Binding this site on a PqqD family protein from Xanthomonadales means satisfying several kinds of chemistry at once. An exposed strand offers backbone hydrogen bonds, the neighbouring helices present a nonpolar patch, and charged side chains, mostly acidic, lie around both.

Target sequence: MTASATKITLASRVRPSASALIQPTGDEAIVLDITGERYYGLNEVGARLWALLISNPLLEDAHHRLLDEYTVTASDLERDLITIVDHLAEAGLVSVD

Starting minibinder, 82 residues: SIFEEIIKEVPNFSFDAVREYIRKEYPEKADEIIKALDELEEFRKELREKYPNRFYMHEFEFYEDEKGNLKMRILKLIVPER

Predicted complex (target, then binder):
């Protein structure tokens, strides 16, 4: 098992990494991996997800909150969240329980 | 690096504030650093126009070209499929 072996679902707990430094840029954000010079841009929805995960790592709760804030179907948002979190985990920017 | 410093030191929240910081702290390199940031800003503007109300992220880096000029390049764009 590697850091990327975990299958991500809405039941997953997702925690931003201590090595990830986020800087808001308006409603969006840039994230720096401080262990390497890798930079990641998150749009408004991604920046909001990051903030939600900081306060509560349960992805199901972030899904519920984002449904209230954005015009999107529950199934489309679930797919988007799983895709994005999977890429964040592959980049080492989050850990998944 | 200069970009790590910018991310850590410039409080919040606009590329205008970042440009002011760079002109003050790095006057000899300001033009090239600001140009790289402007290119990034333009790319992000294009994404917002192309993908309104979508979830996406991108990976990018700053690098020095063979002449020592500071540049930015986009490494990856992730837009979840529908």
């Amino acid at each position: 098992m590697t850091a990327s072996a975990t299958k991500i679902t809405l039941a997953s707990r997702v925690r931003p990494s201590a090595s990830a430094l986020i800087q808001p840029t308006g409603d969006e954000a840039i994230v720096l991996d401080i262990t390497g010079e890798r930079y990641y841009g998150l749009n408004e929805v991604g920046a909001r997800l990051w903030a939600l995960l900081i306060s509560n790592p349960l992805l199901e709760d972030a899904h519920h909150r984002l449904l209230d804030e954005y015009t999107v179907t529950a199934s489309d948002l679930e797919r988007d969240l799983i895709t994005i979190v999977d890429h964040l985990a592959e980049a080492g920017l989050v850990s998944v329980d | 690096s200069i970009f790590e410093e910018i991310i850590k030191e410039v409080p919040n929240f606009s590329f205008d504030a970042v440009r002011e910081y760079i002109r003050k702290e790095y006057p000899e390199k300001a033009d090239e650093i600001i140009k790289a940031l402007d290119e990034l800003e333009e790319f992000r503007k294009e994404l917002r126009e192309k993908y309104p109300n979508r979830f996406y992220m991108h990976e990018f880096e700053f690098y020095e070209d063979e002449k020592g000029n500071l540049k930015m390049r986009i490494l990856k764009l992730i837009v979840p499929e529908r």

All structures and binding effects described here are computed, and none has been measured. Target residues are labelled as such; all others belong to the binder.

In the starting design, the initial baseline, His58 and Phe60 of the first strand pair with the backbone of target Gly41 and Tyr39. Phe55, in the preceding loop, rests against the target's helices. The first helix lies by target Leu32 and Tyr39, and the third extends Arg44 and Arg48 toward target Glu28.

With Ile7→Val/Arg54→His/Phe60→Leu/Glu61→Gln, predicted affinity decreases. In the first helix, Val7 no longer reaches target Leu32 or Tyr39. On the strand, Leu60 keeps its backbone pairing but loses target Ile30 and Tyr40. The smaller side chains probably cover this nonpolar surface less well, although the four effects cannot be separated.

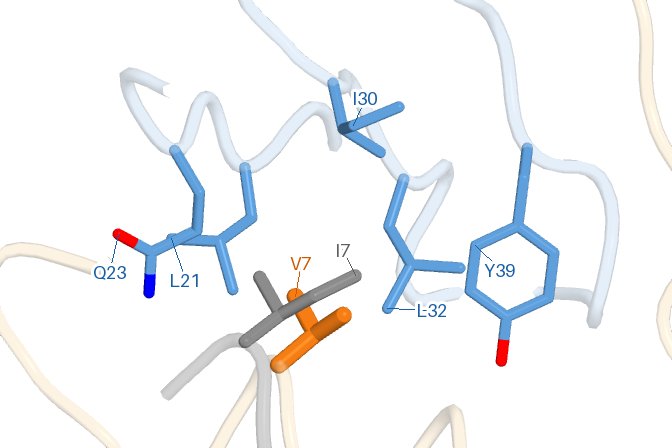
Ile7→Val beside target Leu21, Gln23, Leu32 and Tyr39, with the old side chain gray, the new one orange and target residues blue. These views use one predicted model apiece and draw its polar contacts as dashes; the text follows the consensus of the predictions, so the two can differ.

Glu59→Trp, on the first strand, decreases predicted affinity. Both side chains lie against target Tyr40, but only glutamate forms a salt bridge with target Arg38. The large ring apparently offers nothing to replace that charge pair.

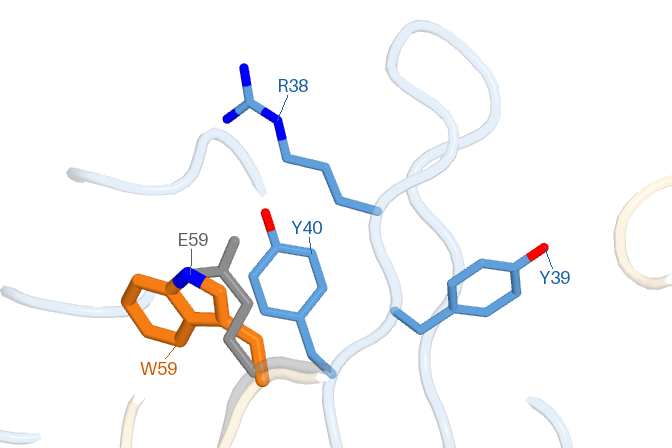
Glu59→Trp with target Arg38, Tyr39 and Tyr40.

For Arg44→Phe in the third helix, predicted affinity falls. Arginine makes a hydrogen bond to target Thr25 and a salt bridge to target Glu28, whereas phenylalanine simply touches target Glu28 and Ile30. Trading those polar interactions for a rigid aromatic ring seems unfavorable.

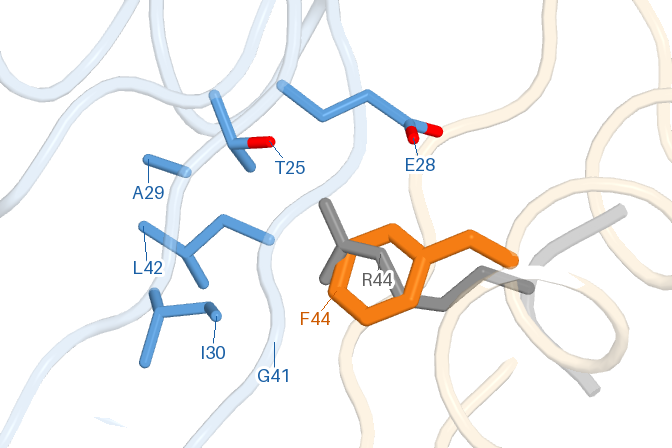
Arg44→Phe with target Thr25, Glu28 and Ile30.

The variant Ile7→Pro/Arg44→Tyr/Phe62→Glu/Glu81→Asp shows a large decrease in predicted affinity. The binder cannot be placed reliably, so its new contacts are unknown. Proline may disrupt the first helix, and Glu62 puts a charge where phenylalanine meets target Tyr39 in the baseline, but both explanations are conjecture.

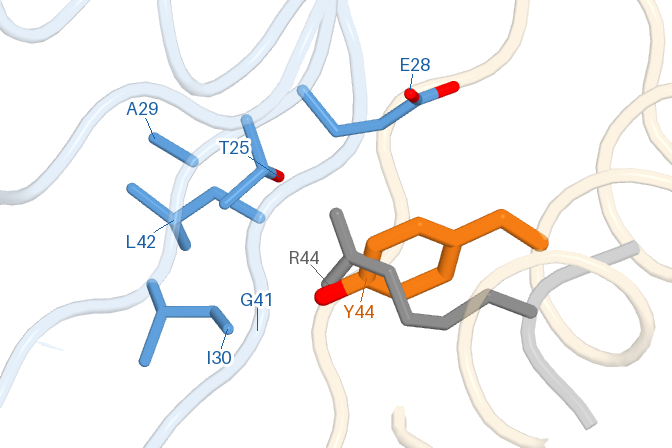
Arg44→Tyr with target Thr25, Glu28 and Ile30.

His58→Phe, on the first strand, increases predicted affinity and enters the baseline. Either residue pairs with and lies against target Gly41, so the local contacts do not explain the gain. Elsewhere, Phe13 gains a backbone hydrogen bond with target Pro24 and Arg44 bonds to the backbone of target Thr25, while Ile7 loses target Leu21. Phenylalanine's preference for strands may help seat the binder.

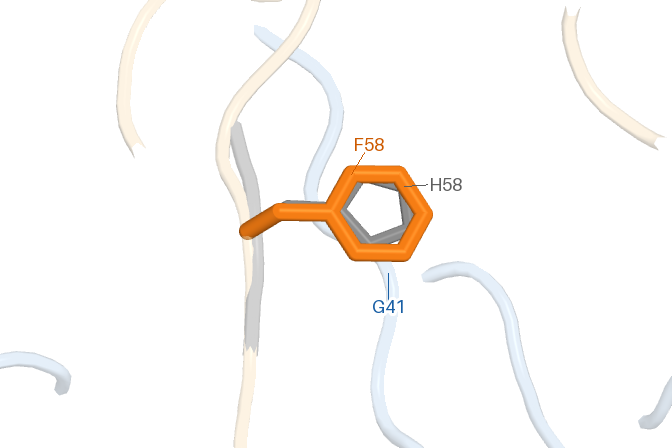
His58→Phe with target Gly41.

Glu59→Gln/Phe62→Tyr, on the same strand, lowers predicted affinity. Neutral Gln59 stays against target Tyr40 but gives up the salt bridge to target Arg38, echoing the tryptophan variant. Tyr62 only grazes target Tyr39, and Phe13 loses target Pro24 and Ile30, so the missing charge may be just part of the cost.

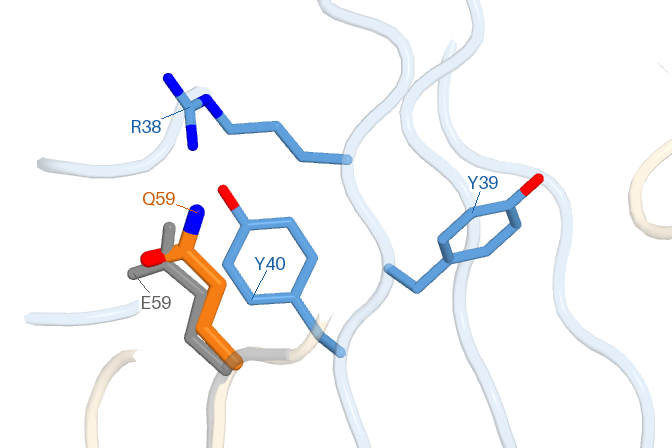
Glu59→Gln with target Arg38, Tyr39 and Tyr40.

With Arg54→Leu, in the loop before that strand, predicted affinity decreases. The backbone hydrogen bond to target Asn43 survives, and leucine adds contact with target Val45, Tyr70 and Val72. These contacts do not account for the result. One possibility is that arginine supplies longer-range attraction to the acidic surface.

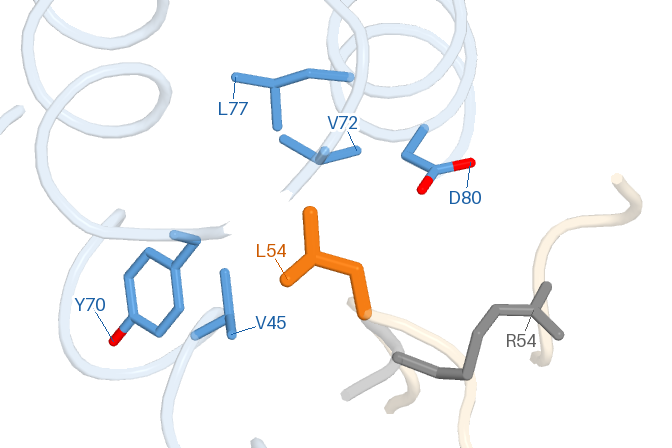
Arg54→Leu with target Val45, Tyr70, Val72 and Asp80.

Ser1→Arg/Phe13→Met/Arg48→Lys/Leu75→Phe sharply decreases predicted affinity. Arg1 lacks serine's hydrogen bond to target Tyr39. Met13 loses the loop's hold on target Pro24, Thr25 and Ile30, and Lys48, though still positive, does not keep the salt bridge to target Glu28. Position 75 remains against target Arg38. Releasing several anchors together plausibly explains the size of the drop.

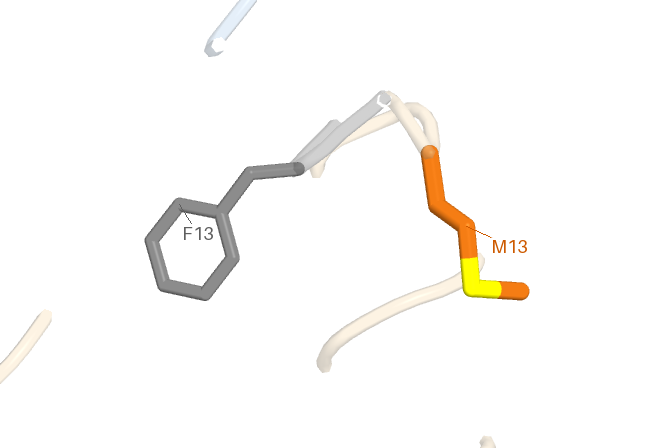
Phe13→Met, with the old binder laid onto the new pose and no target residue near enough to draw.

For Phe3→Asp/Val10→Thr, in and just after the first helix, predicted affinity declines. Phe3's marginal contact with target Tyr39 disappears, as does the backbone hydrogen bond from position 10 to target Gln23. Glu4 and Ile7 also lose contacts, suggesting that the whole segment shifts.

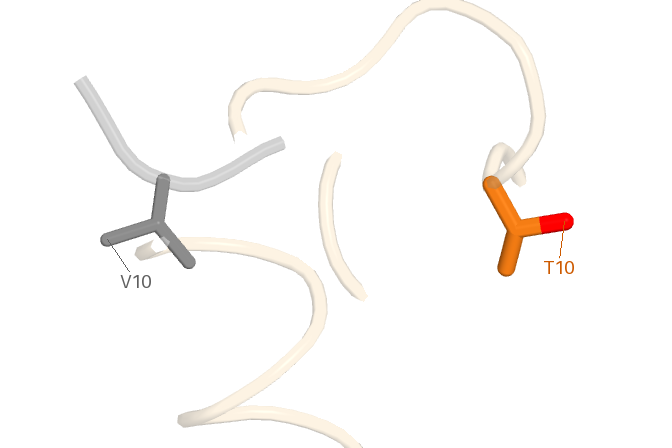
Val10→Thr, with the old binder overlaid on the new pose and no target residue within drawing range.

Phe13→Gln/Arg48→Met brings a large decrease in predicted affinity. Gln13 has no lasting contact with the target, and uncharged Met48 merely brushes target Glu28. Both variants that alter this pair fare badly, which points to the aromatic loop anchor, the salt bridge or both, without isolating either.

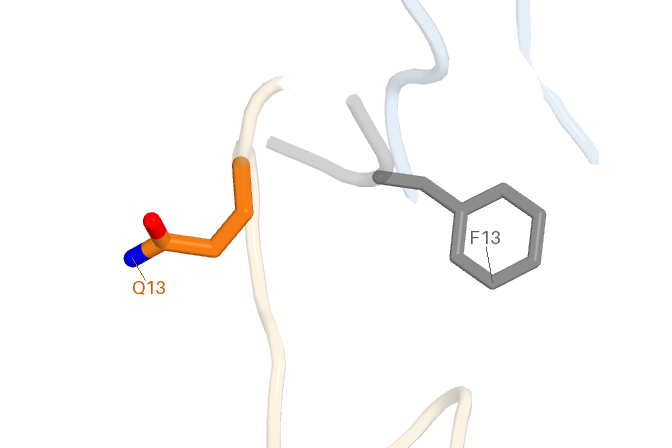
Phe13→Gln, with the old binder superimposed on the new pose and no target residue close enough to show.

When the first strand carries Met57→Gln/Glu59→Pro, predicted affinity decreases. Gln57 still meets target Ile84 and Leu88, but brings a polar amide to nonpolar partners. Pro59 touches target Arg38 and Tyr40 without the salt bridge, and proline generally suits strands poorly. Either substitution could be responsible.

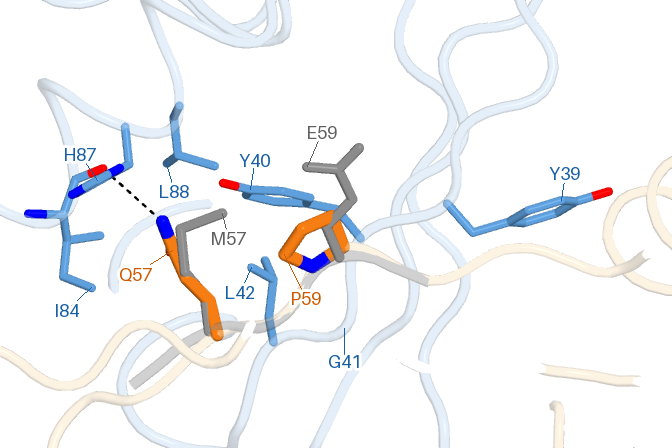
Met57→Gln/Glu59→Pro with target Tyr40, Leu42, Ile84 and Leu88.

With Glu4→Lys/Phe55→Met, predicted affinity increases, and both substitutions join the baseline. Lys4 adds a salt bridge from the first helix to target Glu37 and hydrogen bonds to the backbone of target Ile34 and Gly36. Ser1 also bonds to target Glu37. Flexible Met55 loses target Gly46 but retains target Val45, Leu49, Asp80, Leu81 and Ile84. Better charge matching, an easier fit against the helices or both may contribute.

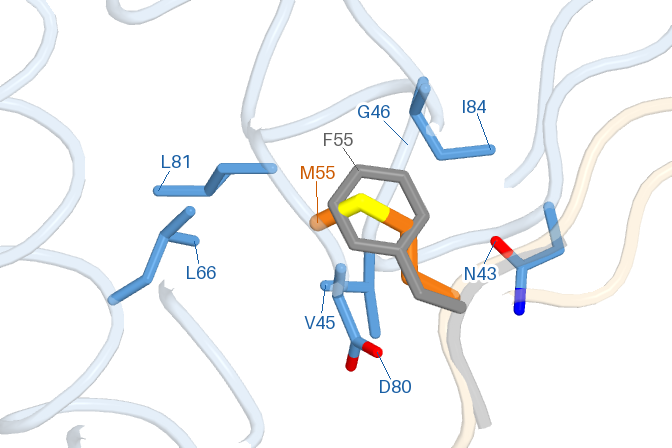
Phe55→Met with target Val45, Gly46, Asp80, Leu81 and Ile84.

Lys4→Met/Met55→Trp/Glu59→Asp/Phe60→Met decreases predicted affinity steeply. Met4 keeps none of lysine's contacts, and Met60 loses target Tyr40. Asp59 preserves its salt bridge to target Arg38, although Glu61 loses its own. Trp55 reaches further across the helical patch, to target Leu66 and Leu77, but that wider contact does not rescue the combination and might reflect crowding.

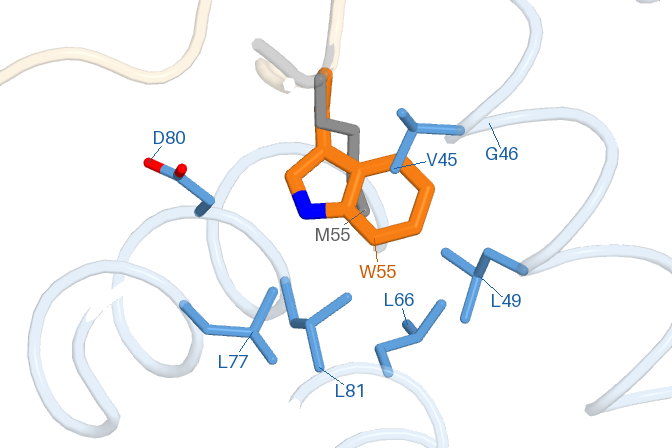
Met55→Trp with target Val45, Leu49, Leu66, Leu77 and Leu81.

For Phe3→Ile/Pro11→Leu/Phe58→Leu/Pro80→Leu, the decrease in predicted affinity is large. Leu58 keeps the backbone pairing with target Gly41 but no longer rests against it. Ile7 loses its hydrogen bond to target Gln23 and Phe13 leaves target Ile30, perhaps because the intervening loop rearranges. Near the C terminus, Leu80 meets target Asp80, Thr83 and Ile84 just as proline does. No single cause stands out.

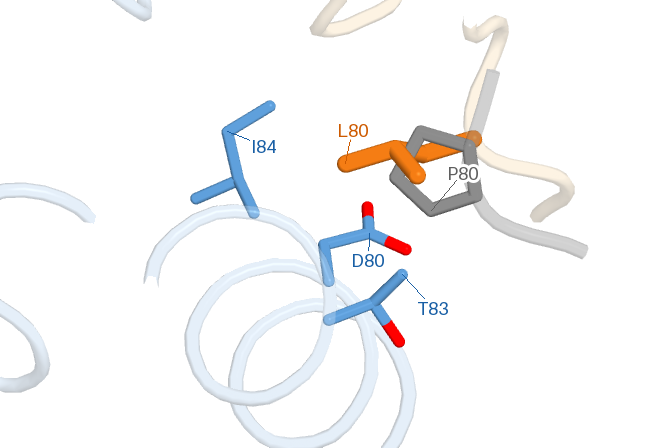
Pro80→Leu with target Asp80, Thr83 and Ile84.

Pro11→Gln/Phe58→Ile/Phe60→Arg/Ile78→Gln greatly reduces predicted affinity. Arg60 gains a salt bridge to target Glu28 but abandons target Ile30 and Tyr40, while Ile58 retains only its backbone bond to target Gly41. Gln78 adds a hydrogen bond to target His87, and Arg54 pairs with target Asp76 and Asp80. These polar gains apparently cannot offset the lost aromatic packing and the hydrogen bonds lost around the first helix.

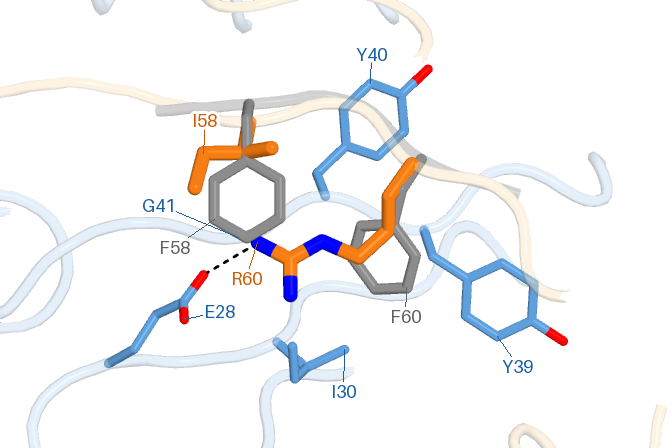
Phe58→Ile/Phe60→Arg with target Glu28, Ile30, Tyr39, Tyr40 and Gly41.

Lys4→Glu/Pro11→Gly leaves predicted affinity about the same, and the baseline stands. Glu4 loses the bonds to target Ile34, Gly36 and Glu37, while the backbones of Gly11 and Lys8 gain hydrogen bonds to target Gln23. The effects may cancel, or Lys4 may matter less than its contacts suggest.

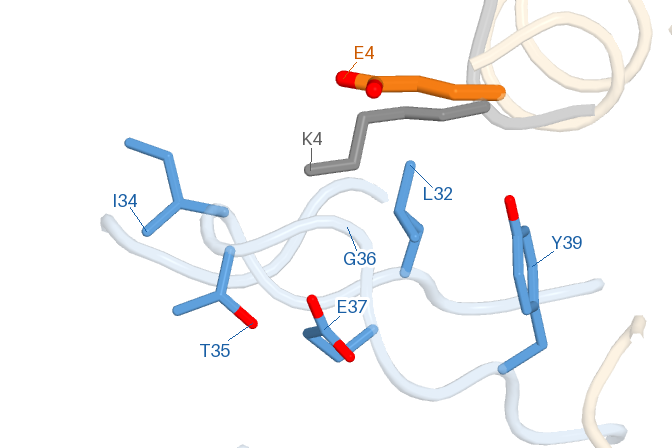
Lys4→Glu with target Leu32, Ile34, Gly36, Glu37 and Tyr39.

With Pro80→Glu/Glu81→Asp in the C-terminal tail, predicted affinity is essentially unchanged, and neither substitution is kept. Glu80 forms a salt bridge with target Arg79, but sits near the like charge of target Asp80 and loses target Ile84, plausibly an even trade. Position 81 stays peripheral.

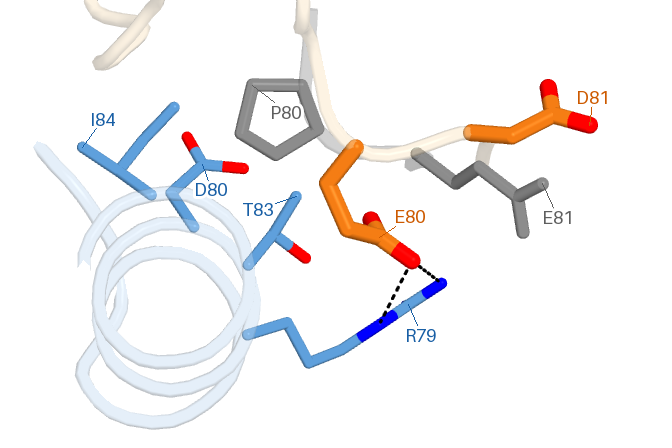
Pro80→Glu/Glu81→Asp with target Arg79, Asp80, Thr83 and Ile84.

Glu5→Thr/Val18→Ala/Arg44→Met/Asn69→Lys increases predicted affinity, and all four substitutions are kept. Positions 5, 18 and 69 have no persistent target contact before or after. Met44 stays against target Glu28 but gives up the salt bridge and the hydrogen bonds to target Thr25, which now bonds to the backbone of Phe13. Glu61 loses its salt bridge to target Arg38. The contacts do not readily explain the gain. Flexible methionine may fit where phenylalanine does not, or the other substitutions may help through the binder's fold.

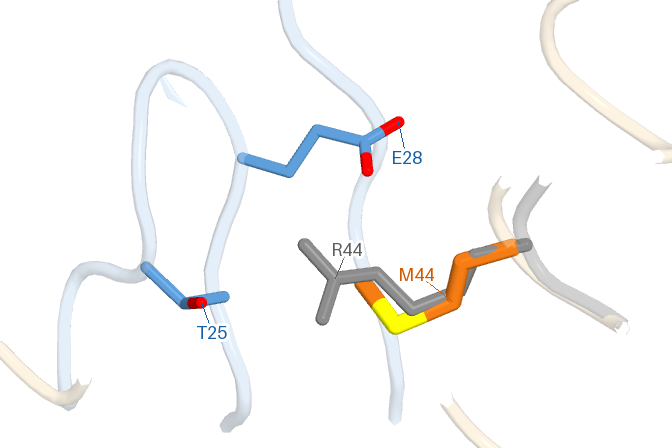
Arg44→Met with target Thr25 and Glu28.

The best design overall carries Glu4→Lys/Glu5→Thr/Val18→Ala/Arg44→Met/Phe55→Met/His58→Phe/Asn69→Lys. Its predicted affinity is far higher than that of the start, and its interface is modelled with confidence.

Final sequence: SIFKTIIKEVPNFSFDAAREYIRKEYPEKADEIIKALDELEEFMKELREKYPNRMYMFEFEFYEDEKGKLKMRILKLIVPER

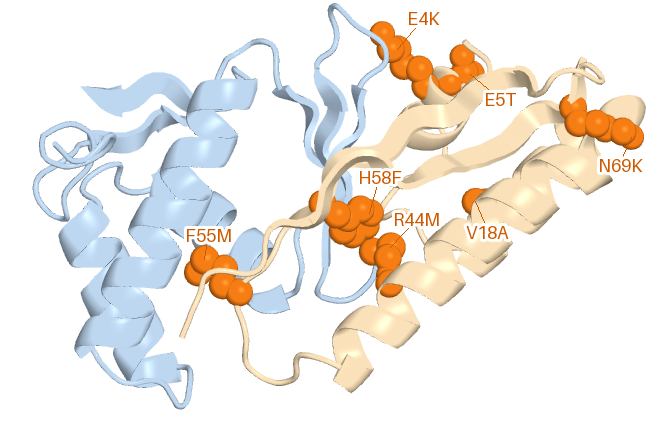
The whole final complex, with the target pale blue, the binder pale orange and side chains that differ from the start as orange spheres.

The predictions favor a binder strand paired with target Tyr39 and Gly41, carrying phenylalanine at 58 and 60 and, between them, glutamate facing target Arg38. Single substitutions support Phe58 and Glu59, whereas the case for Phe60 rests on combined variants. Against the target's helices, the favored design places nonpolar Met55 and Met57, with arginine preferred to leucine at 54. On the other flank, it keeps aromatic Phe13 by target Thr25 and Ile30, Arg48 paired with target Glu28, and Ile7 against target Leu32 and Tyr39. Lys4 and Met44 fit this interface, though neither has an isolated benefit.

The predictions argue against removing the negative charge at 59, placing an aromatic ring at 44, and combinations that replace the phenylalanines at 13, 58 or 60 or put proline into the contacting helix or strand. Extra contacts alone are a poor guide, since several variants gain packing or salt bridges and still lose predicted affinity.